# Substitutions in a minibinder for an archaeal SprT-like protein

The target is the SprT-like domain-containing protein from a Candidatus Poseidoniales archaeon.

Target sequence: MPRPTPAQHEALLRLREHVVSHMNDLGMLGPGNQELLFNTPLGVLRKNATQRHGVTRWKRHQEGLELLTVDLHPRLLTEEWTDYGTFVMFHEFIHALGWRAHDAEFRSLEARWPNKQAVSQGPLFTNTLRLEQAKWIWYCPSCEGKFPRKRRANGRFQCRGCKVNLLDMPRSSSR

Starting binder: MKVKAKVDGKIRTFTLEEDLDYEALAEALAAGEPVYMAVNDNDTILDYNFPEFGQDPPPFAPKSR

Structure prediction before any mutation:
């Protein structure tokens, strides 16, 4: 796993301070939970990850699970993505507190996050990550959908909703 | 690259398209996490997303014959 730079680590600490403060205000922290979250190691994902925004990592022991780290995508540590990155850390901290599955209780807790504009940025962040690494855009001429990929479709794929062939556009030409 | 996934209660082996993140998918499947997948008739995973952070299932499919 990559190590955060000093600047990335400082950004992670700032996000944690805001997240823990909000979770406390929301009444989500039982006895010892604030200390648990402040003692949780924070890290970063590989910068070329495209499908993960954050991860809570556990180590399995004979006697149970040990919380190892909460890792965020390093792109979330930029000013552009601070509000969304704060929500991503909040999401991961719910896992760190013991809600490991995305079940109804987890979703109820997650829904308490006040900044709904930030919450809505998930699909945009995924698209940004994919586009940064894409060499090709798979384009639907019917709905104008654009799907960033590193490889050409070469006539092998169709838009699910429109059922028309996807066309290959070089990423630079899609601007 | 190959990954194993539980589908309808059975373990199946899939080939992952070369331009997709193998390590993230392999970790998720080993942990039993749910994954949205677009798969063709040759058990190749053409795209995947995790059902989190507002992500949708892949919006495309293999071209039908």
């Amino acid at each position: 796993m990559p190590r955060p730079t000093p600047a990335q680590h400082e950004a992670l600490l700032r996000l944690r301070e805001h997240v823990v403060s909000h979770m406390n205000d929301l009444g989500m922290l039982g006895p010892g939970n604030q200390e648990l979250l402040f003692n949780t190691p924070l890290g970063v994902l590989r910068k070329n990850a495209t499908q993960r925004h954050g991860v809570t990592r556990w180590k399995r022991h004979q006697e149970g699970l040990e919380l190892l780290t909460v890792d965020l995508h390093p792109r979330l540590l930029t000013e552009e993505w601070t509000d969304y990155g704060t929500f991503v850390m909040f999401h991961e901290f719910i896992h760190a507190l013991g809600w490991r599955a995305h079940d109804a209780e987890f979703r109820s807790l997650e829904a308490r996050w006040p900044n709904k504009q930030a919450v809505s940025q998930g699909p945009l962040f995924t698209n940004t990550l994919r586009l940064e690494q894409a060499k090709w855009i798979w384009y639907c001429p019917s709905c104008e959908g654009k799907f960033p990929r590193k490889r050409r479709a070469n006539g092998r794929f169709q838009c699910r909703g429109c059922k028309v062939n996807l066309l290959d556009m070089p990423r630079s030409s899609s601007r | 690259m190959k990954v194993k996934a539980k589908v309808d209660g059975k373990i199946r082996t899939f080939t992952l398209e070369e331009d997709l993140d193998y390590e993230a998918l392999a970790e998720a499947l080993a942990a039993g996490e749910p994954v949205y997948m677009a798969v063709n008739d040759n058990d190749t995973i053409l795209d995947y997303n995790f059902p989190e952070f507002g992500q949708d299932p892949p919006p495309f499919a293999p071209k039908s014959r």

All structures and outcomes here, whether gains, losses or ties, are computed rather than measured.

## 1. Positions 33 and 47

What happens with proline in place of the binder's loop residue Glu33 and glycine in place of its strand residue Asp47?

Result: The candidate is far less likely to bind, by the model. Glu33 and Asp47 form salt bridges with the target's Arg52 and Arg130, which neither replacement can do. No reliable pose emerges, and the start remains the running best.

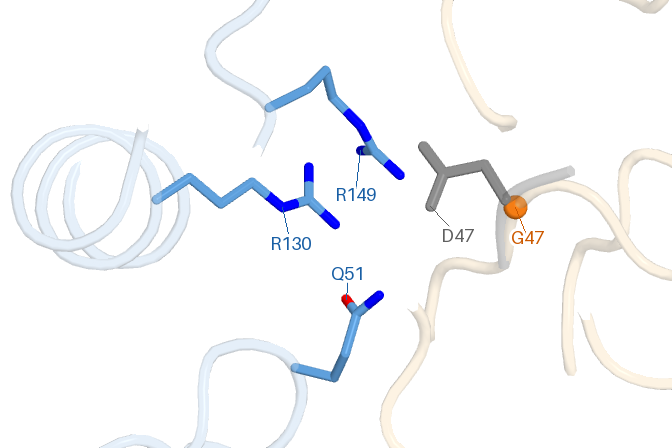
Glycine in place of Asp47 near target Gln51, Arg130 and Arg149, with old side chains gray, new ones orange and target residues blue. Throughout, dashed lines are the polar contacts of just the one model drawn; the text counts only contacts that most of the models share.

## 2. Positions 5 and 60

What about valine in place of Ala5 and lysine in place of Phe60, both on binder strands?

Result: The predicted chance of binding is about unchanged, so neither is kept. Position 5 has no lasting target contact either way. Lys60 trades packing against the target's Trp138, Phe147, Phe157 and Leu166 for a backbone hydrogen bond to Gln158, suggesting that an aromatic ring is dispensable here.

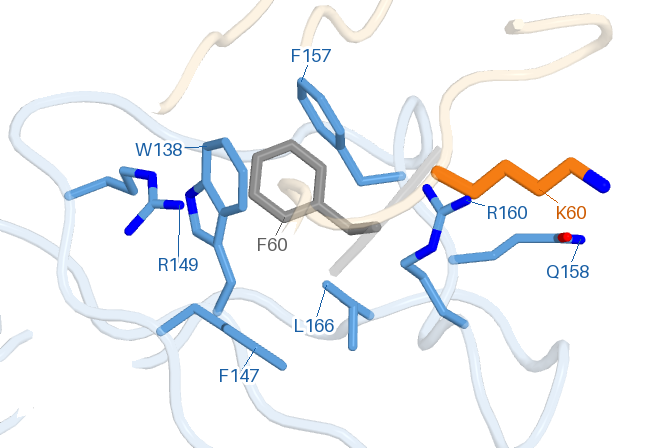
Lysine in place of Phe60, with target Trp138, Phe147, Phe157 and Gln158.

## 3. Positions 18 and 52

How does the binder fare with tryptophan in place of Glu18 and methionine in place of Glu52, both in loops?

Result: By the model, it is less likely to bind. The new side chains still touch the target's Arg151 and His102, respectively, but the salt bridges to Arg151 and Arg52 disappear. Nonpolar contact seems a poor exchange for charge pairing.

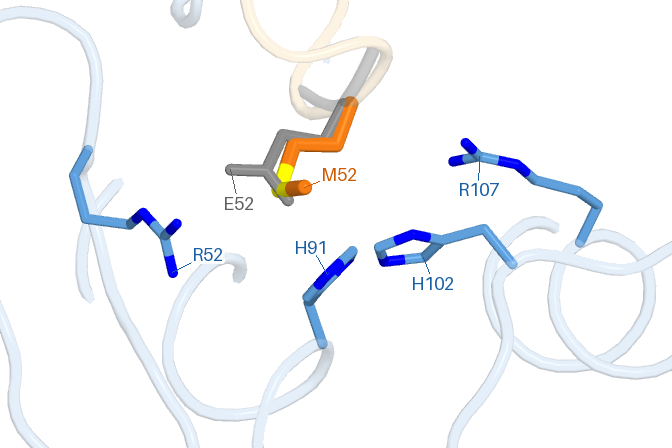
Methionine in place of Glu52, with target Arg52 and His102.

## 4. Positions 53 and 57

What follows from tyrosine in place of Phe53 and alanine in place of Pro57, both in a binder loop?

Result: Binding becomes less likely in the model. Tyr53 gains hydrogen bonds to the target's Glu92 and Gly54 backbone but loses contact with Phe87. A hydroxyl may suit this partly hydrophobic pocket poorly, though Ala57, which makes no steady contact, could matter by loosening the loop.

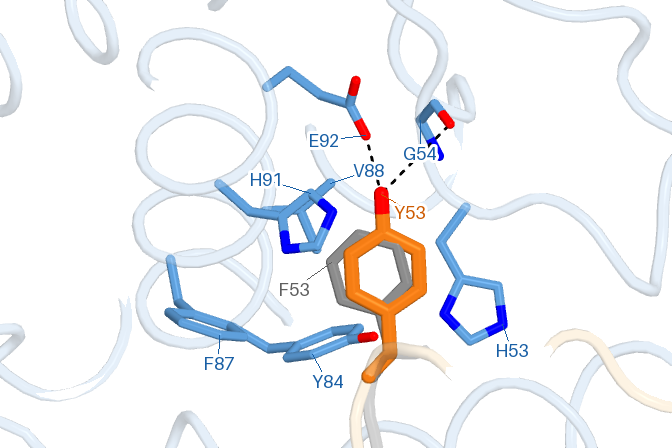
Tyrosine in place of Phe53, with target Gly54, Phe87, His91 and Glu92.

## 5. Positions 19 and 53

What do glutamate in place of Asp19 and leucine in place of Phe53 do in the binder's loops?

Result: The model makes this candidate much less likely to bind. Glu19 preserves the salt bridge to target Arg149. Leu53, however, leaves the pocket formed by the target's His53, Phe87, Val88 and His91 and only grazes other residues, making it the likelier culprit.

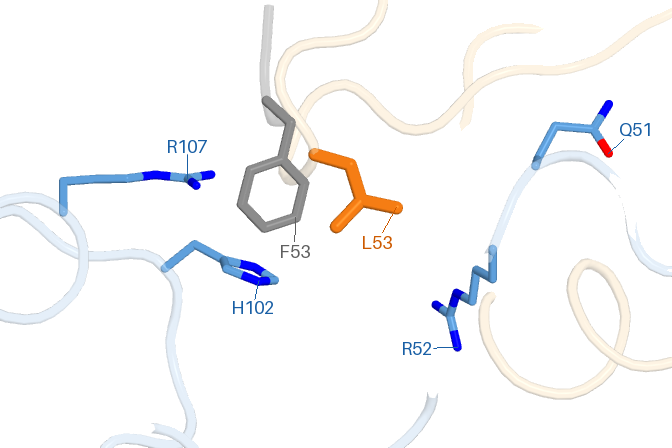
Leucine in place of Phe53 near target Gln51, Arg52, His102 and Arg107, with the old binder overlaid on the new pose.

## 6. Position 59

What is the effect of glycine in place of the binder's loop residue Pro59?

Result: The candidate is more likely to bind, by the model, and becomes the running best. Gly59 gives up packing on target Phe147 but keeps the backbone hydrogen bond with Arg160, while binder Gln55 gains one to the target's Gln51 backbone. Added flexibility may let the loop settle better.

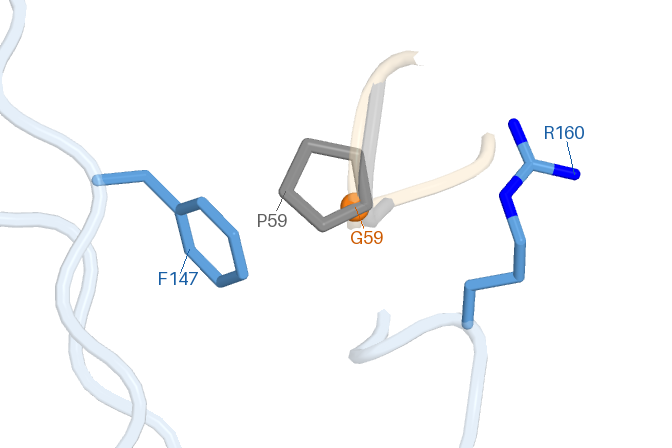
Glycine in place of Pro59, with target Phe147 and Arg160.

## 7. Positions 20 and 21

With Gly59 carried forward, what about alanine in place of Leu20 and glutamate in place of Asp21, in the loop before the binder's helix?

Result: Predicted binding is far less likely. Leu20 only brushes the target, as does Ala20. Glu21 abandons the salt bridge to target Arg46 for backbone hydrogen bonds with Thr50 and Gln51, and binder Asp19 loses target Arg149. Side-chain length may matter here as well as charge.

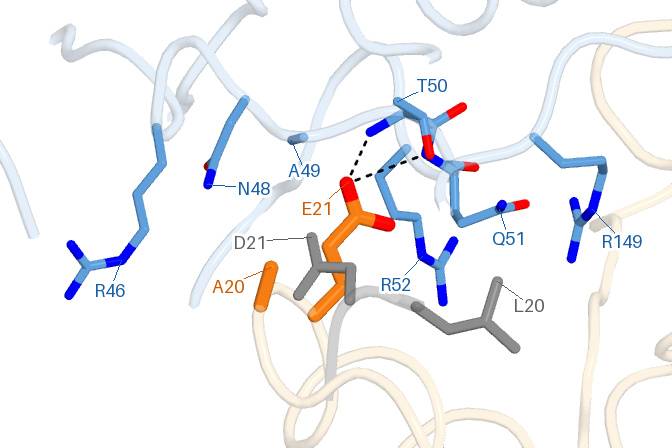
Glutamate in place of Asp21 and alanine in place of Leu20, with target Arg46, Thr50, Gln51 and Arg149.

## 8. Position 61

What does lysine in place of Ala61 do on the binder's last strand?

Result: The model finds binding about as likely as before, and Ala61 stays. Lysine adds packing on target Gln158 and retains the backbone hydrogen bond to it, which may be what counts here.

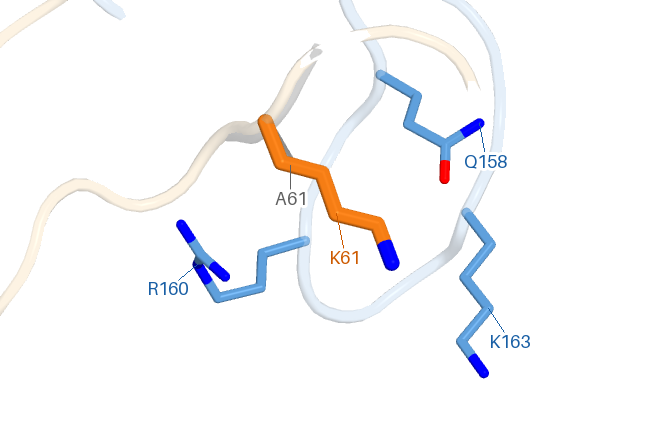
Lysine in place of Ala61, with target Gln158 and Arg160.

## 9. Positions 50 and 53

What happens with isoleucine in place of Phe50 and alanine in place of Phe53, in the same binder loop?

Result: This candidate is far less likely to bind, by the model, and has no dependable pose. It lacks both the ring that lies against target Gln51 and Arg52 and the ring in the Phe87 pocket. Either loss could be responsible.

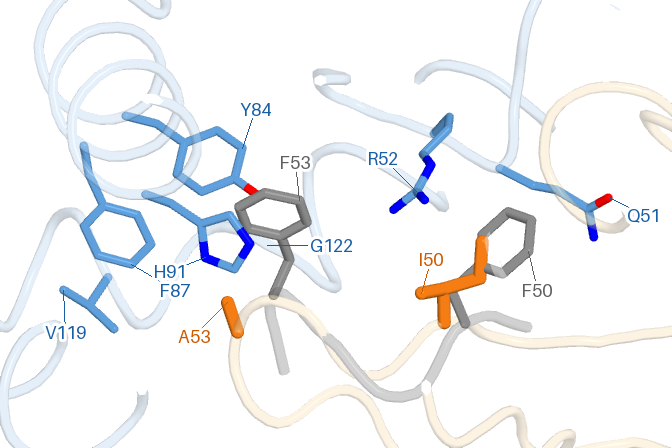
Alanine in place of Phe53 and isoleucine in place of Phe50, with target Gln51, Arg52, Phe87 and His91.

## 10. Positions 24 and 48

How about tryptophan in place of Ala24 in the binder's helix and serine in place of Tyr48 on a strand?

Result: The modelled likelihood of binding drops sharply. Trp24 presses on target Arg52, which alanine only skims. Ser48 hydrogen-bonds to target Gln51 but loses tyrosine's packing there and the backbone bond to Arg130. Binder Asp19, Asp21 and Glu52 also lose salt bridges, suggesting a wider disturbance.

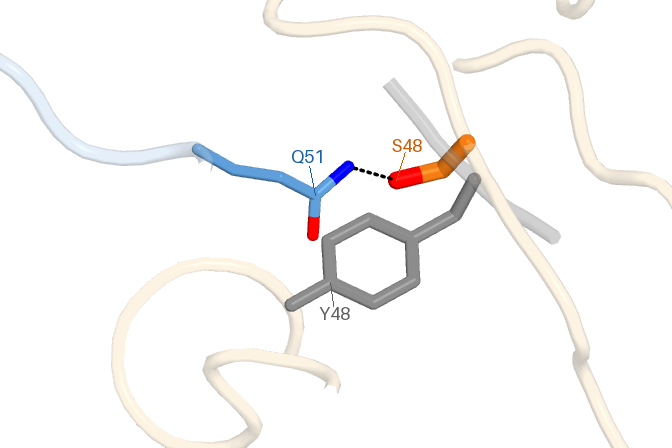
Serine in place of Tyr48, with target Gln51.

## 11. Positions 17 and 49

What comes of aspartate in place of the binder's loop residue Glu17 and methionine in place of its strand residue Asn49?

Result: Binding is more likely, by the model, and both join the running best. Asp17 adds a salt bridge to target Arg149 while keeping Arg151. Met49 exchanges a hydrogen bond to target Arg130 for packing on Thr126. Better charge pairing, nonpolar contact or both could explain the gain.

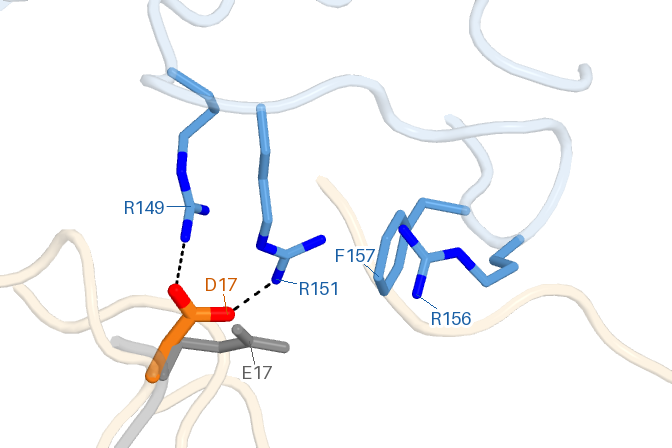
Aspartate in place of Glu17, with target Arg149 and Arg151.

## 12. Position 24

What does aspartate in place of Ala24 do in the binder's helix?

Result: The predicted chance of binding stays roughly level, so the substitution is set aside. Asp24 forms a salt bridge with target Arg46, hydrogen-bonds to the Gln51 backbone and rests against Arg52. These added contacts leave the tie unexplained.

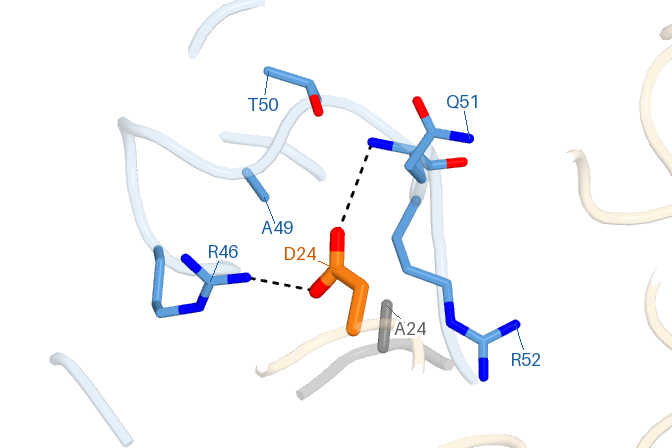
Aspartate in place of Ala24, with target Arg46, Gln51 and Arg52.

## 13. Positions 24 and 60

What if aspartate in place of Ala24 comes with valine in place of the binder's strand residue Phe60?

Result: The model rates the candidate more likely to bind, and it becomes the running best. Asp24 again pairs with target Arg46. Val60 loses a backbone bond to target Arg160 but still meets Trp138, Phe147, Phe157 and Leu166. Since Asp24 alone is neutral, valine, which favors strands, probably helps, by itself or together with Asp24.

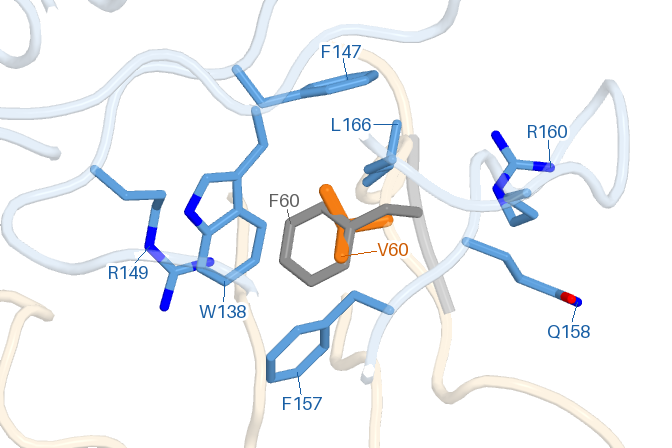
Valine in place of Phe60, with target Trp138, Phe147, Phe157 and Leu166.

## 14. Positions 58 and 59

What about glutamine in place of Pro58 and tryptophan in place of Gly59, in the loop before the binder's last strand?

Result: The binder is much less likely to bind in the model, which cannot place it with confidence. Both replaced residues make backbone hydrogen bonds to target Arg160. Tryptophan's bulk or the loss of proline's rigidity may upset that arrangement.

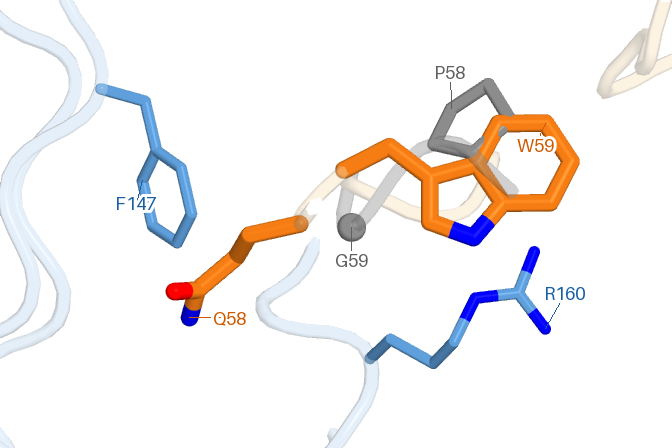
Tryptophan in place of Gly59 and glutamine in place of Pro58, with target Phe147 and Arg160.

## 15. Position 50

How does tyrosine in place of the binder's loop residue Phe50 fare?

Result: By the model, binding is less likely. The ring still lies against target Gln51 and Arg52, but binder Leu20, Asp21 and Glu23 lose contacts with target Arg149, Thr50 and Arg46, respectively. The hydroxyl may nudge that stretch aside.

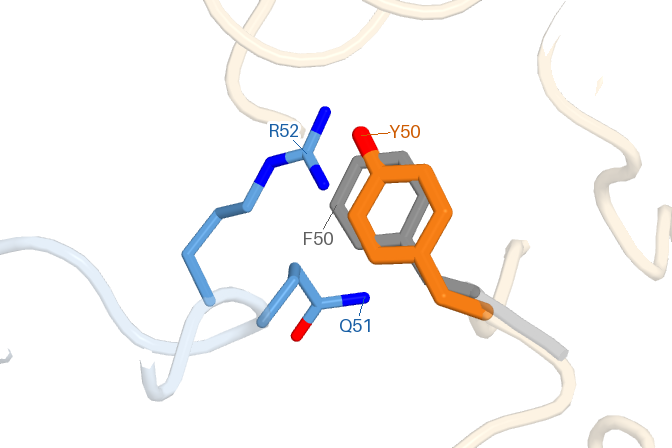
Tyrosine in place of Phe50, with target Gln51 and Arg52.

## 16. Positions 61 and 63

What follows from glycine in place of the binder's strand residue Ala61 and glutamine in place of Lys63 in its tail?

Result: The candidate is less likely to bind, by the model. Position 61 switches its backbone partner from target Gln158 to Arg160, and position 63 from Arg156 to Gln158. The strand appears to slip out of register, perhaps because glycine stabilizes strands poorly.

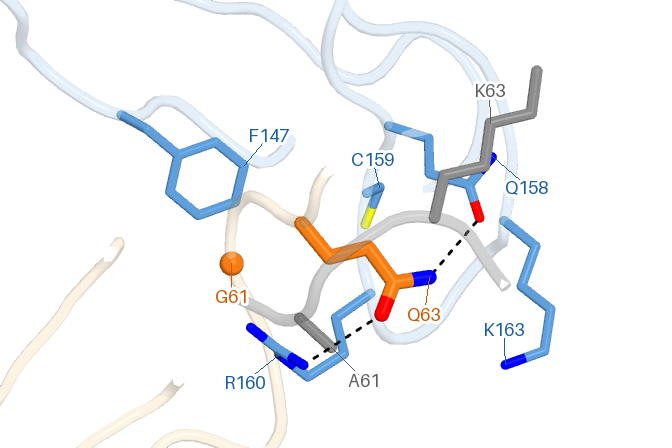
Glutamine in place of Lys63 and glycine in place of Ala61 near target Gln158 and Arg160, with the old binder overlaid on the new pose.

## What does this target want from a binder?

Candidate 13 is the best overall, carrying Asp17, Asp24, Met49, Gly59 and Val60. By the model, it is far more likely to bind than the start, and its interface is confidently predicted.

Final binder: MKVKAKVDGKIRTFTLDEDLDYEDLAEALAAGEPVYMAVNDNDTILDYMFPEFGQDPPGVAPKSR

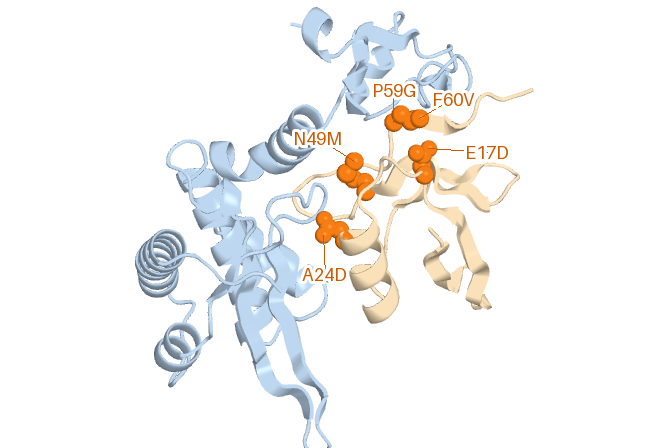
The final complex, with the target pale blue, the binder pale orange and side chains that differ from the start as orange spheres.

The predictions favor acidic side chains facing the target's arginines: binder Asp17 and Asp19 at Arg149; Asp21, Glu23 and Asp24 at Arg46; Glu27 at Arg57; Glu33 and Glu52 at Arg52; and Asp47 at Arg130.

They also favor aromatic packing, with binder Phe53 in the target's Phe87 pocket and Tyr48 and Phe50 against Gln51, while Met49 rests on Thr126. The binder's last strand does best with glycine just before it at 59, a compact hydrophobic residue at 60, and its backbone paired with target Gln158 and Arg160.

They disfavor removing salt bridges, shrinking the aromatic residues, adding hydroxyls at binder positions 50 or 53, bulk at 59 and glycine at 61. Apart from tyrosine at 50, these warnings come from paired substitutions, so individual blame is uncertain.